Designing a minibinder against a transcription initiation protein

The target was a transcription initiation protein, or possibly one domain of it. Its binding site was a largely hydrophobic stretch of beta strands bordered by loops.

Target sequence: MAKFITIGYGDRAGYESTAEVVREAAHTHDARLREAGAVMGAAGDPVRVRNHDGAGTRTDEGPYMRSDLPVAGFALIEAADIGEATRLVSQTPCAVAQGVVEIWPLTAP

The starting minibinder, 65 residues long: EEYYVFQSGDLVLIYSPYMVIFRVEGRLYAKISDDPEEVREAKRELKEKFKGNKIAREALEEALK

The predicted pose of the binder on its target:
Amino acid sequence: MAKFITIGYGDRAGYESTAEVVREAAHTHDARLREAGAVMGAAGDPVRVRNHDGAGTRTDEGPYMRSDLPVAGFALIEAADIGEATRLVSQTPCAVAQGVVEIWPLTAP
Amino acid sequence: EEYYVFQSGDLVLIYSPYMVIFRVEGRLYAKISDDPEEVREAKRELKEKFKGNKIAREALEEALK
């Protein structure tokens, strides 16, 4: 298992413009994610994840450099690889409600 | 469980006595530990590493208080 730090970016306008059923499903999914224990290390190259309106996951390489959106949350998650991490975060509120989730893989020290 | 967030442009600093997550200049650095001295040392190391970035230095100075 690998560890990842996720940083979610989103604002109220994006959240409110997203259909309530989509928002409720994302919150139910998000409640199942749990933080893992202690983590140390430098991050590898990041991925950005969007899944606006739950309509399909889009990923881009690189950091979210033009941050017009505030940080809305963060998490430490465990997943087998970046693909699984992407699937887990694509269903979270920031990913579905007009925001973006940045995934940073952590390498072992 | 309580933490602080500082955000200025592309710089994000999330911290508590037990955690520092610092996103700066297209990179991310993190230390999460049950030992707050390990976290303070990480904050000091980051402050020294990014001392030429005024926004980063000031944010980490606050995080070290």
């Amino acid at each position: 298992m690998a560890k990842f730090i996720t940083i979610g970016y989103g604002d109220r306008a994006g959240y409110e413009s997203t259909a309530e059923v989509v928002r409720e499903a994302a919150h139910t999914h998000d409640a199942r994610l749990r933080e893992a224990g202690a983590v140390m290390g430098a991050a590898g190259d990041p991925v950005r994840v969007r899944n606006h309106d739950g309509a399909g996951t889009r990923t881009d390489e690189g950091p979210y450099m033009r941050s017009d959106l505030p940080v809305a949350g963060f998490a430490l998650i465990e997943a087998a690889d970046i693909g699984e991490a992407t699937r887990l975060v694509s269903q979270t509120p920031c990913a579905v409600a007009q925001g973006v989730v940045e995934i940073w893989p952590l390498t072992a020290p | 469980e309580e933490y602080y967030v500082f955000q200025s442009g592309d710089l994000v600093l999330i911290y508590s006595p037990y955690m520092v997550i610092f996103r700066v200049e297209g990179r991310l650095y993190a230390k999460i530990s049950d030992d707050p001295e390990e976290v303070r040392e990480a904050k000091r190391e980051l402050k020294e590493k990014f001392k030429g970035n005024k926004i980063a230095r000031e944010a980490l100075e606050e995080a070290l208080k």

The site's strands included target I5, Y9, V39 to A42, F74, L76, E102 and W104, and its loops included A43, Y64, M65, S67 and L69 to V71. All structures and binding outcomes here were predictions from modelled interfaces, not measurements. Each mutant was made from, and compared with, the best design so far, called the reference. Substitutions always name binder residues.

We began with I21V+R23W+E38A. On the binder's third strand, I21 touched target I5 and F74, while R23 hydrogen-bonded to Y9 and the Y64 backbone, lay against W104 and formed a salt bridge with E102. Helix residue E38 had no steady contact. Predicted affinity fell sharply, and no reliable pose emerged. Tryptophan cannot reproduce arginine's polar network, a likely cause, though the shorter valine may have contributed.

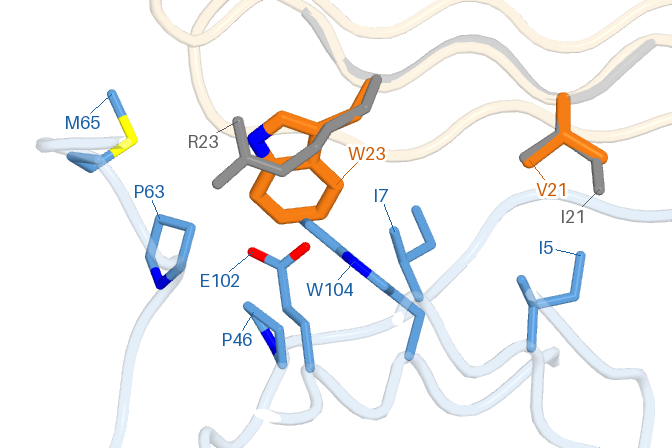
R23W and I21V overlaid on the reference pose, with old side chains gray, new ones orange and target residues, including I5, E102 and W104, blue. These views use one predicted model apiece and draw its polar contacts as dashes; the text counts only contacts that most of the models share.

E2N+D34E+F50Y changed two loop residues and a helix residue, none in steady contact with the target. The modelled interface improved, and this became the reference. The new side chains made no steady contacts either, although binder A30 now touched target I5. Any benefit was probably indirect.

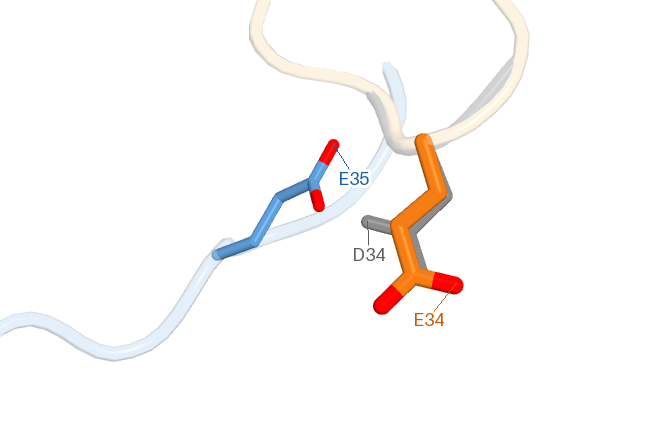
D34E near target E35, with the old binder overlaid on the new pose.

Next came M19I+K31R+S33K. Binder M19, on the third strand, rested against target F74; K31, on the fourth, grazed V39; and loop residue S33 had no steady partner. The mutant was predicted to weaken binding greatly and could not be placed with confidence. Isoleucine may have fitted F74 poorly, or the added cationic bulk may have suited the nonpolar strand badly.

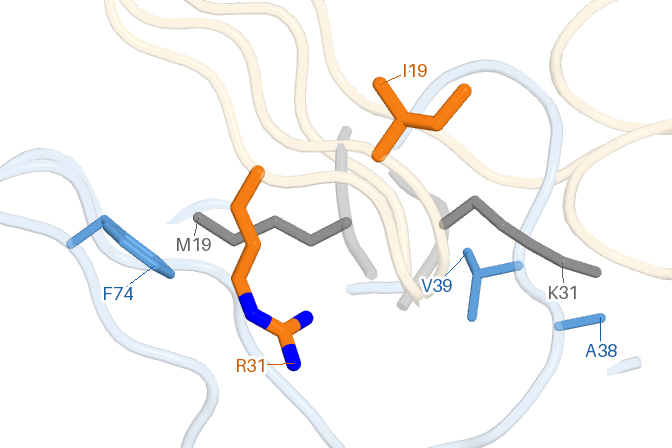
K31R and M19I overlaid on the reference pose, with target A38, V39 and F74.

R27K+K31A altered the fourth strand, where R27 brushed target A42 and W104, and K31 brushed V39. Predicted affinity rose, and both substitutions were kept. K27 still skimmed W104, while A31 settled against M40. A methyl group plausibly suited that methionine better than a long charged chain, though its effect was not isolated.

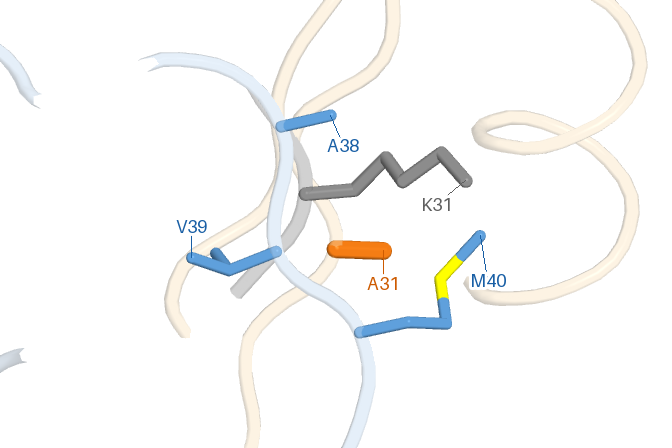
K31A with target A38, V39 and M40.

In Y3R+R23K+A30G, binder loop residue Y3 had leaned on target F74, R23 had held its polar network, and A30 had touched I5 while pairing its backbone with G41. The modelled interface deteriorated severely, leaving no trustworthy pose. Each substitution offered an explanation: arginine removed an aromatic partner for F74, lysine offered fewer hydrogen bonds, and glycine could loosen the paired strand.

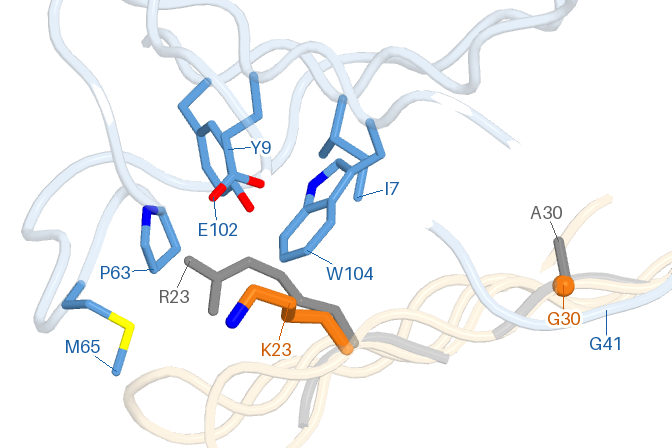
R23K and A30G overlaid on the reference pose, with target Y9, G41, E102 and W104.

E1S+S8K+F22L involved the binder's N terminus and its first and third strands, at positions without steady target contacts. This combination was predicted to strengthen binding and became the reference. The replacements also stayed clear of the target, so contacts did not explain the gain.

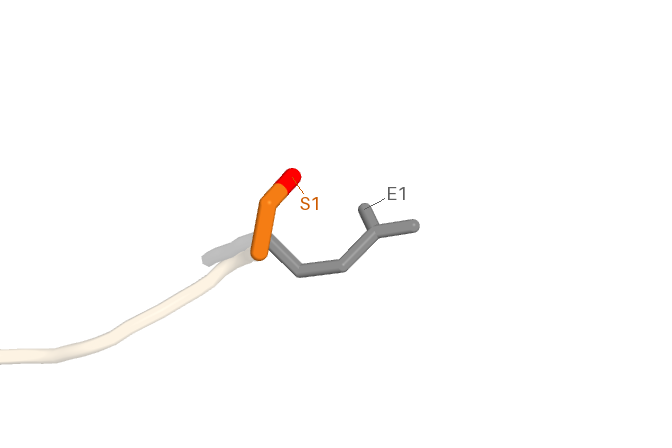
E1S, with no target residue close enough to be drawn.

We then came to G26A+E38F. Binder G26, at the start of the fourth strand, lightly touched target P63 and W104, and E38 grazed M40. Predicted affinity dropped steeply, with no dependable pose. Glycine may have allowed a backbone shape or close approach that alanine could not, although the bulky phenylalanine was also a suspect.

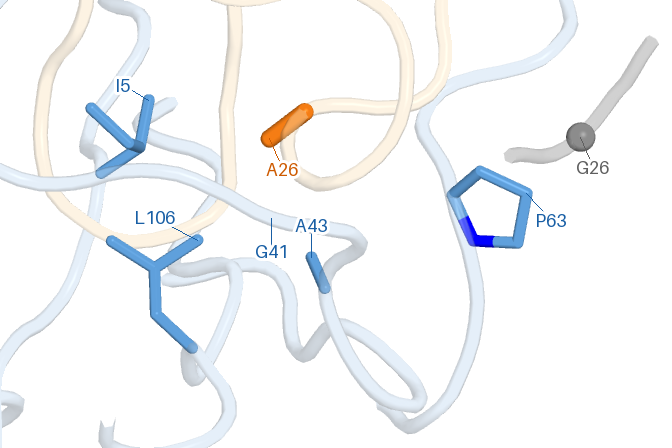
G26A overlaid on the reference pose, with target A43, P63 and L106.

I14V+I32L made two conservative substitutions. I14, on the binder's second strand, contacted target F74; I32, on the fourth, paired its backbone with V39 and nestled against V39 and L76. The modelled interface deteriorated badly, and the binder's position became uncertain. Valine has less reach, and leucine branches differently and favors strands less, so shape probably mattered as well as hydrophobicity.

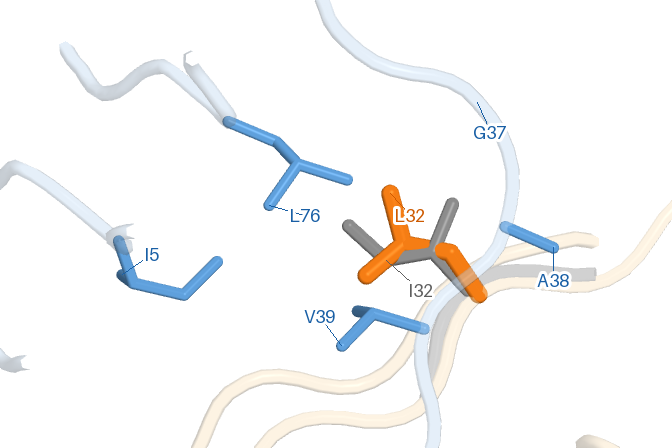
I32L overlaid on the reference pose, with target I5, V39 and L76.

With A31F+I32R+A42I, the binder changed at A31, which lay against target M40, at I32 beside V39 and L76, and at helix residue A42, which skimmed M40. Binding was predicted to weaken drastically, and no credible pose remained. Arginine put a charge on a hydrophobic patch, while the other substitutions may have crowded M40.

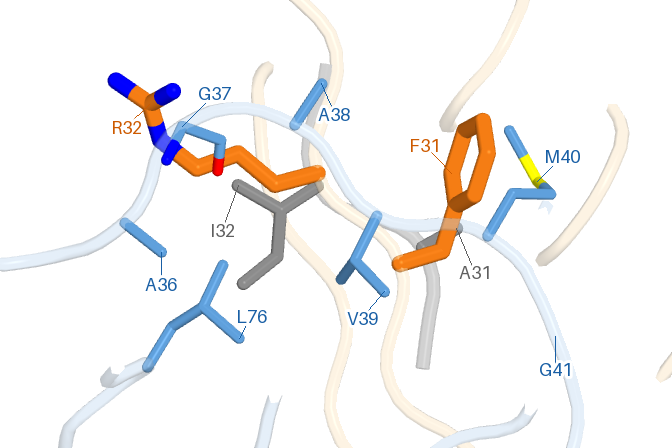
I32R and A31F overlaid on the reference pose, with target V39, M40 and L76.

V12A+L28Y+E38G followed. Binder V12, on the second strand, touched target V71. L28, on the fourth, sat among I5, A43 and W104 and hydrogen-bonded to A43 through its backbone, while E38 grazed M40. There was a large fall in predicted affinity, without a reliable pose. Alanine perhaps covered too little of V71, tyrosine may have overfilled leucine's space, and glycine could have destabilized the helix.

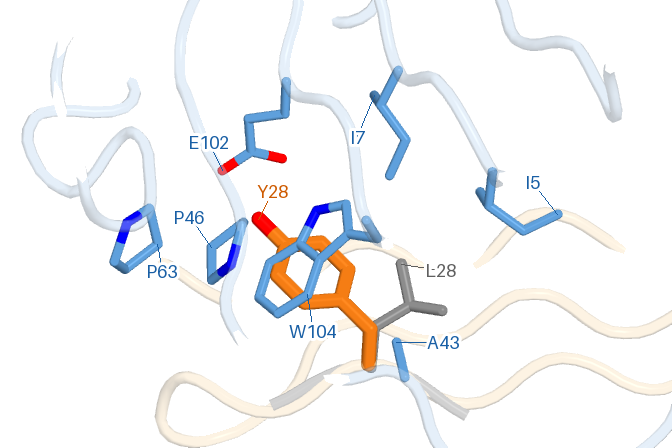
L28Y overlaid on the reference pose, with target I5, A43 and W104.

Y4T+M19V combined a first-strand position lacking steady contacts with the methionine against target F74. The modelled interface improved, and both substitutions were carried forward. V19 kept the F74 contact, while T4 made no steady one. Both new residues are beta-branched and may have steadied the sheet. Branching alone was no guarantee, since the mutant with the larger isoleucine at 19 had fared poorly.

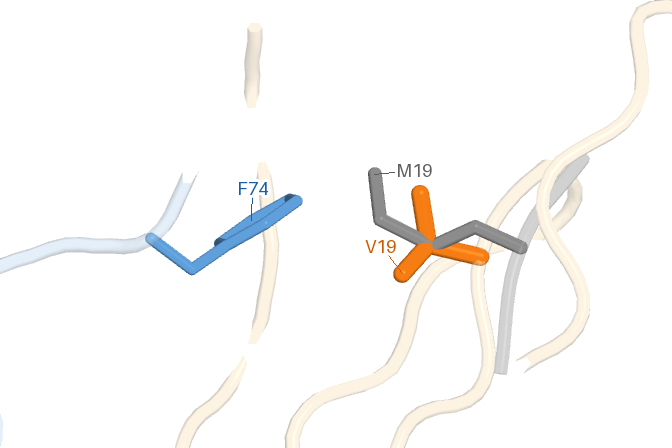
M19V with target F74.

In Q7N+V19F+E38Q, first-strand Q7 had hydrogen-bonded to the backbone of target L69 and V71 and touched P70. V19 had met F74, and E38 had brushed M40. Predicted affinity fell a long way, and the model found no convincing placement. Asparagine may have been too short to reach the loop, or phenylalanine too large beside F74.

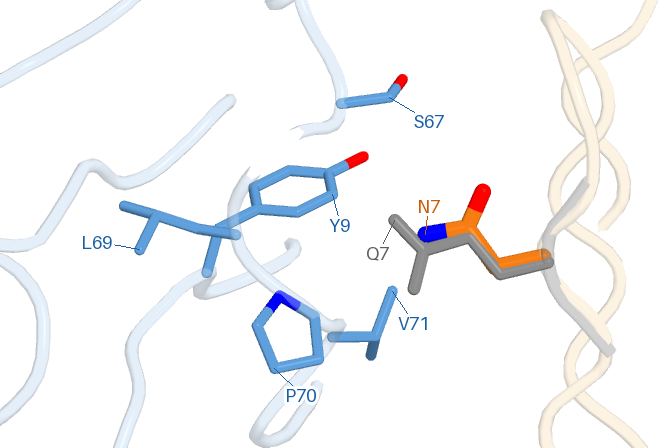
Q7N overlaid on the reference pose, with target L69, P70 and V71.

V12T+I32L revisited the binder's contacts with target V71 and with V39 and L76, respectively. It was predicted to weaken binding substantially, and its pose was unresolved. Threonine brought a hydroxyl to a nonpolar contact. I32L had now appeared in two weakened mutants, which cast suspicion on it, though it was never tested alone.

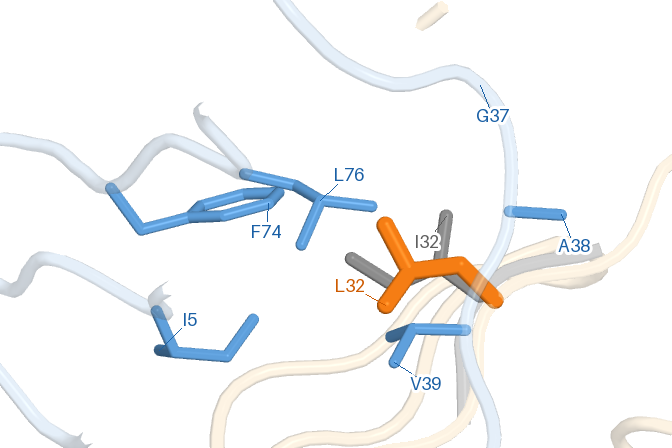
I32L overlaid on the reference pose, with target V39, F74 and L76.

V12N+L28Q+I32H replaced the binder side chains facing target V71, the I5, A43 and W104 cluster, and V39 and L76. The modelled interface deteriorated greatly, with no dependable pose. Burying polar groups on these greasy surfaces would probably cost hydration and return little.

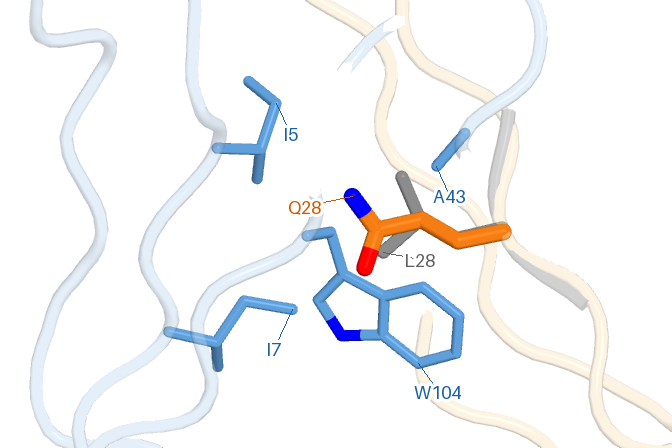
L28Q overlaid on the reference pose, with target I5, I7, A43 and W104.

K27Q+L28A changed fourth-strand neighbors: K27, which grazed target W104, and L28, which lay among I5, A43 and W104. Predicted affinity fell sharply. Q27 still grazed W104, and A28 kept both the A43 backbone hydrogen bond and a W104 contact, but lost the packing against I5 and A43. That pointed to leucine's bulk as important, since strand pairing survived.

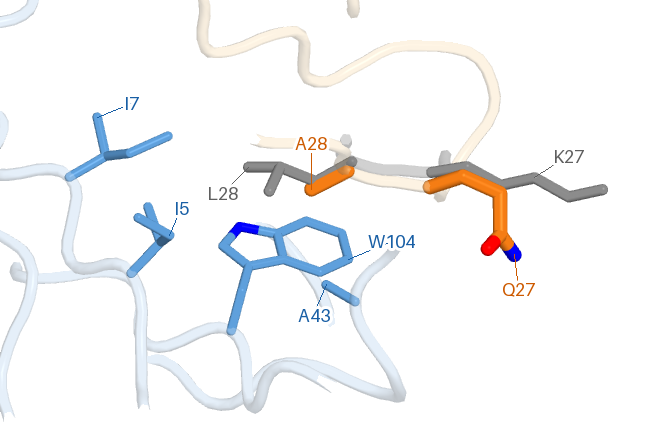
L28A and K27Q with target I5, I7, A43 and W104.

Q7E+A30E altered the binder glutamine bonded to the backbone of target L69 and V71, and the alanine that touched I5 and paired with G41. The mutant was predicted to weaken binding severely and gave no reliable pose. Glutamate cannot donate hydrogen bonds as glutamine does, and at position 30 it would probably force a charge into a tight nonpolar space.

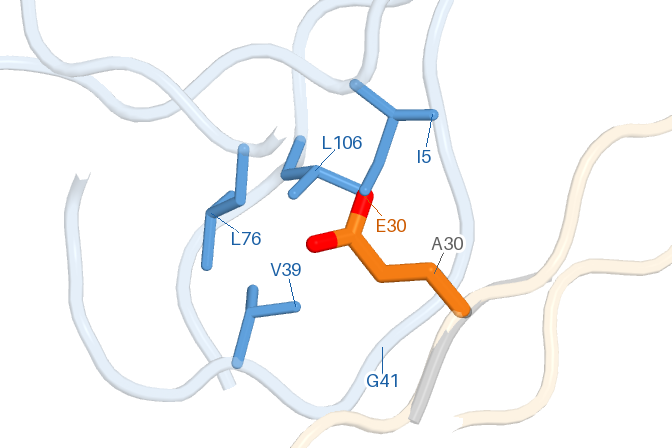
A30E overlaid on the reference pose, with target I5, V39, G41 and L76.

The best design overall was therefore the Y4T+M19V mutant, which also carried E2N+D34E+F50Y, R27K+K31A and E1S+S8K+F22L. Its interface was confidently modelled, and its predicted affinity had risen far above the starting design's.

Final sequence: SNYTVFQKGDLVLIYSPYVVILRVEGKLYAAISEDPEEVREAKRELKEKYKGNKIAREALEEALK

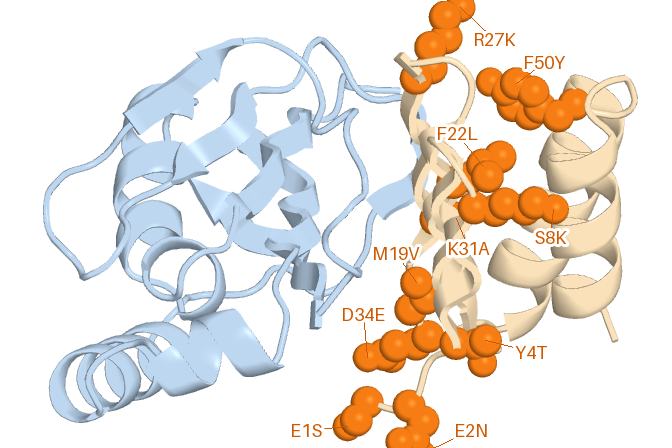
The final complex, with the target pale blue, the binder pale orange and side chains that differ from the start as orange spheres.

So what did this target want? The predictions favored a binder strand paired with target V39, G41 and A43, carrying leucine at 28 against I5 and W104, small alanines at 30 and 31 against I5 and M40, and isoleucine at 32 against V39 and L76. Binder Y29 added contact with G41 and A42. They also favored covering target F74 with binder Y3, I14, V19 and I21, and target V71 with V5 and V12. The polar anchors were glutamine at 7, reaching the loop backbone, and arginine at 23, engaging Y9, Y64, S67 and E102.

The predictions argued against replacing those anchors, putting polar or charged groups on the hydrophobic patches, resizing L28 or crowding positions 26, 30 and 31. Because substitutions always came in groups, these preferences remained inferences. The predicted gains came from peripheral changes and smaller nonpolar residues at 19 and 31, with the central contacts preserved.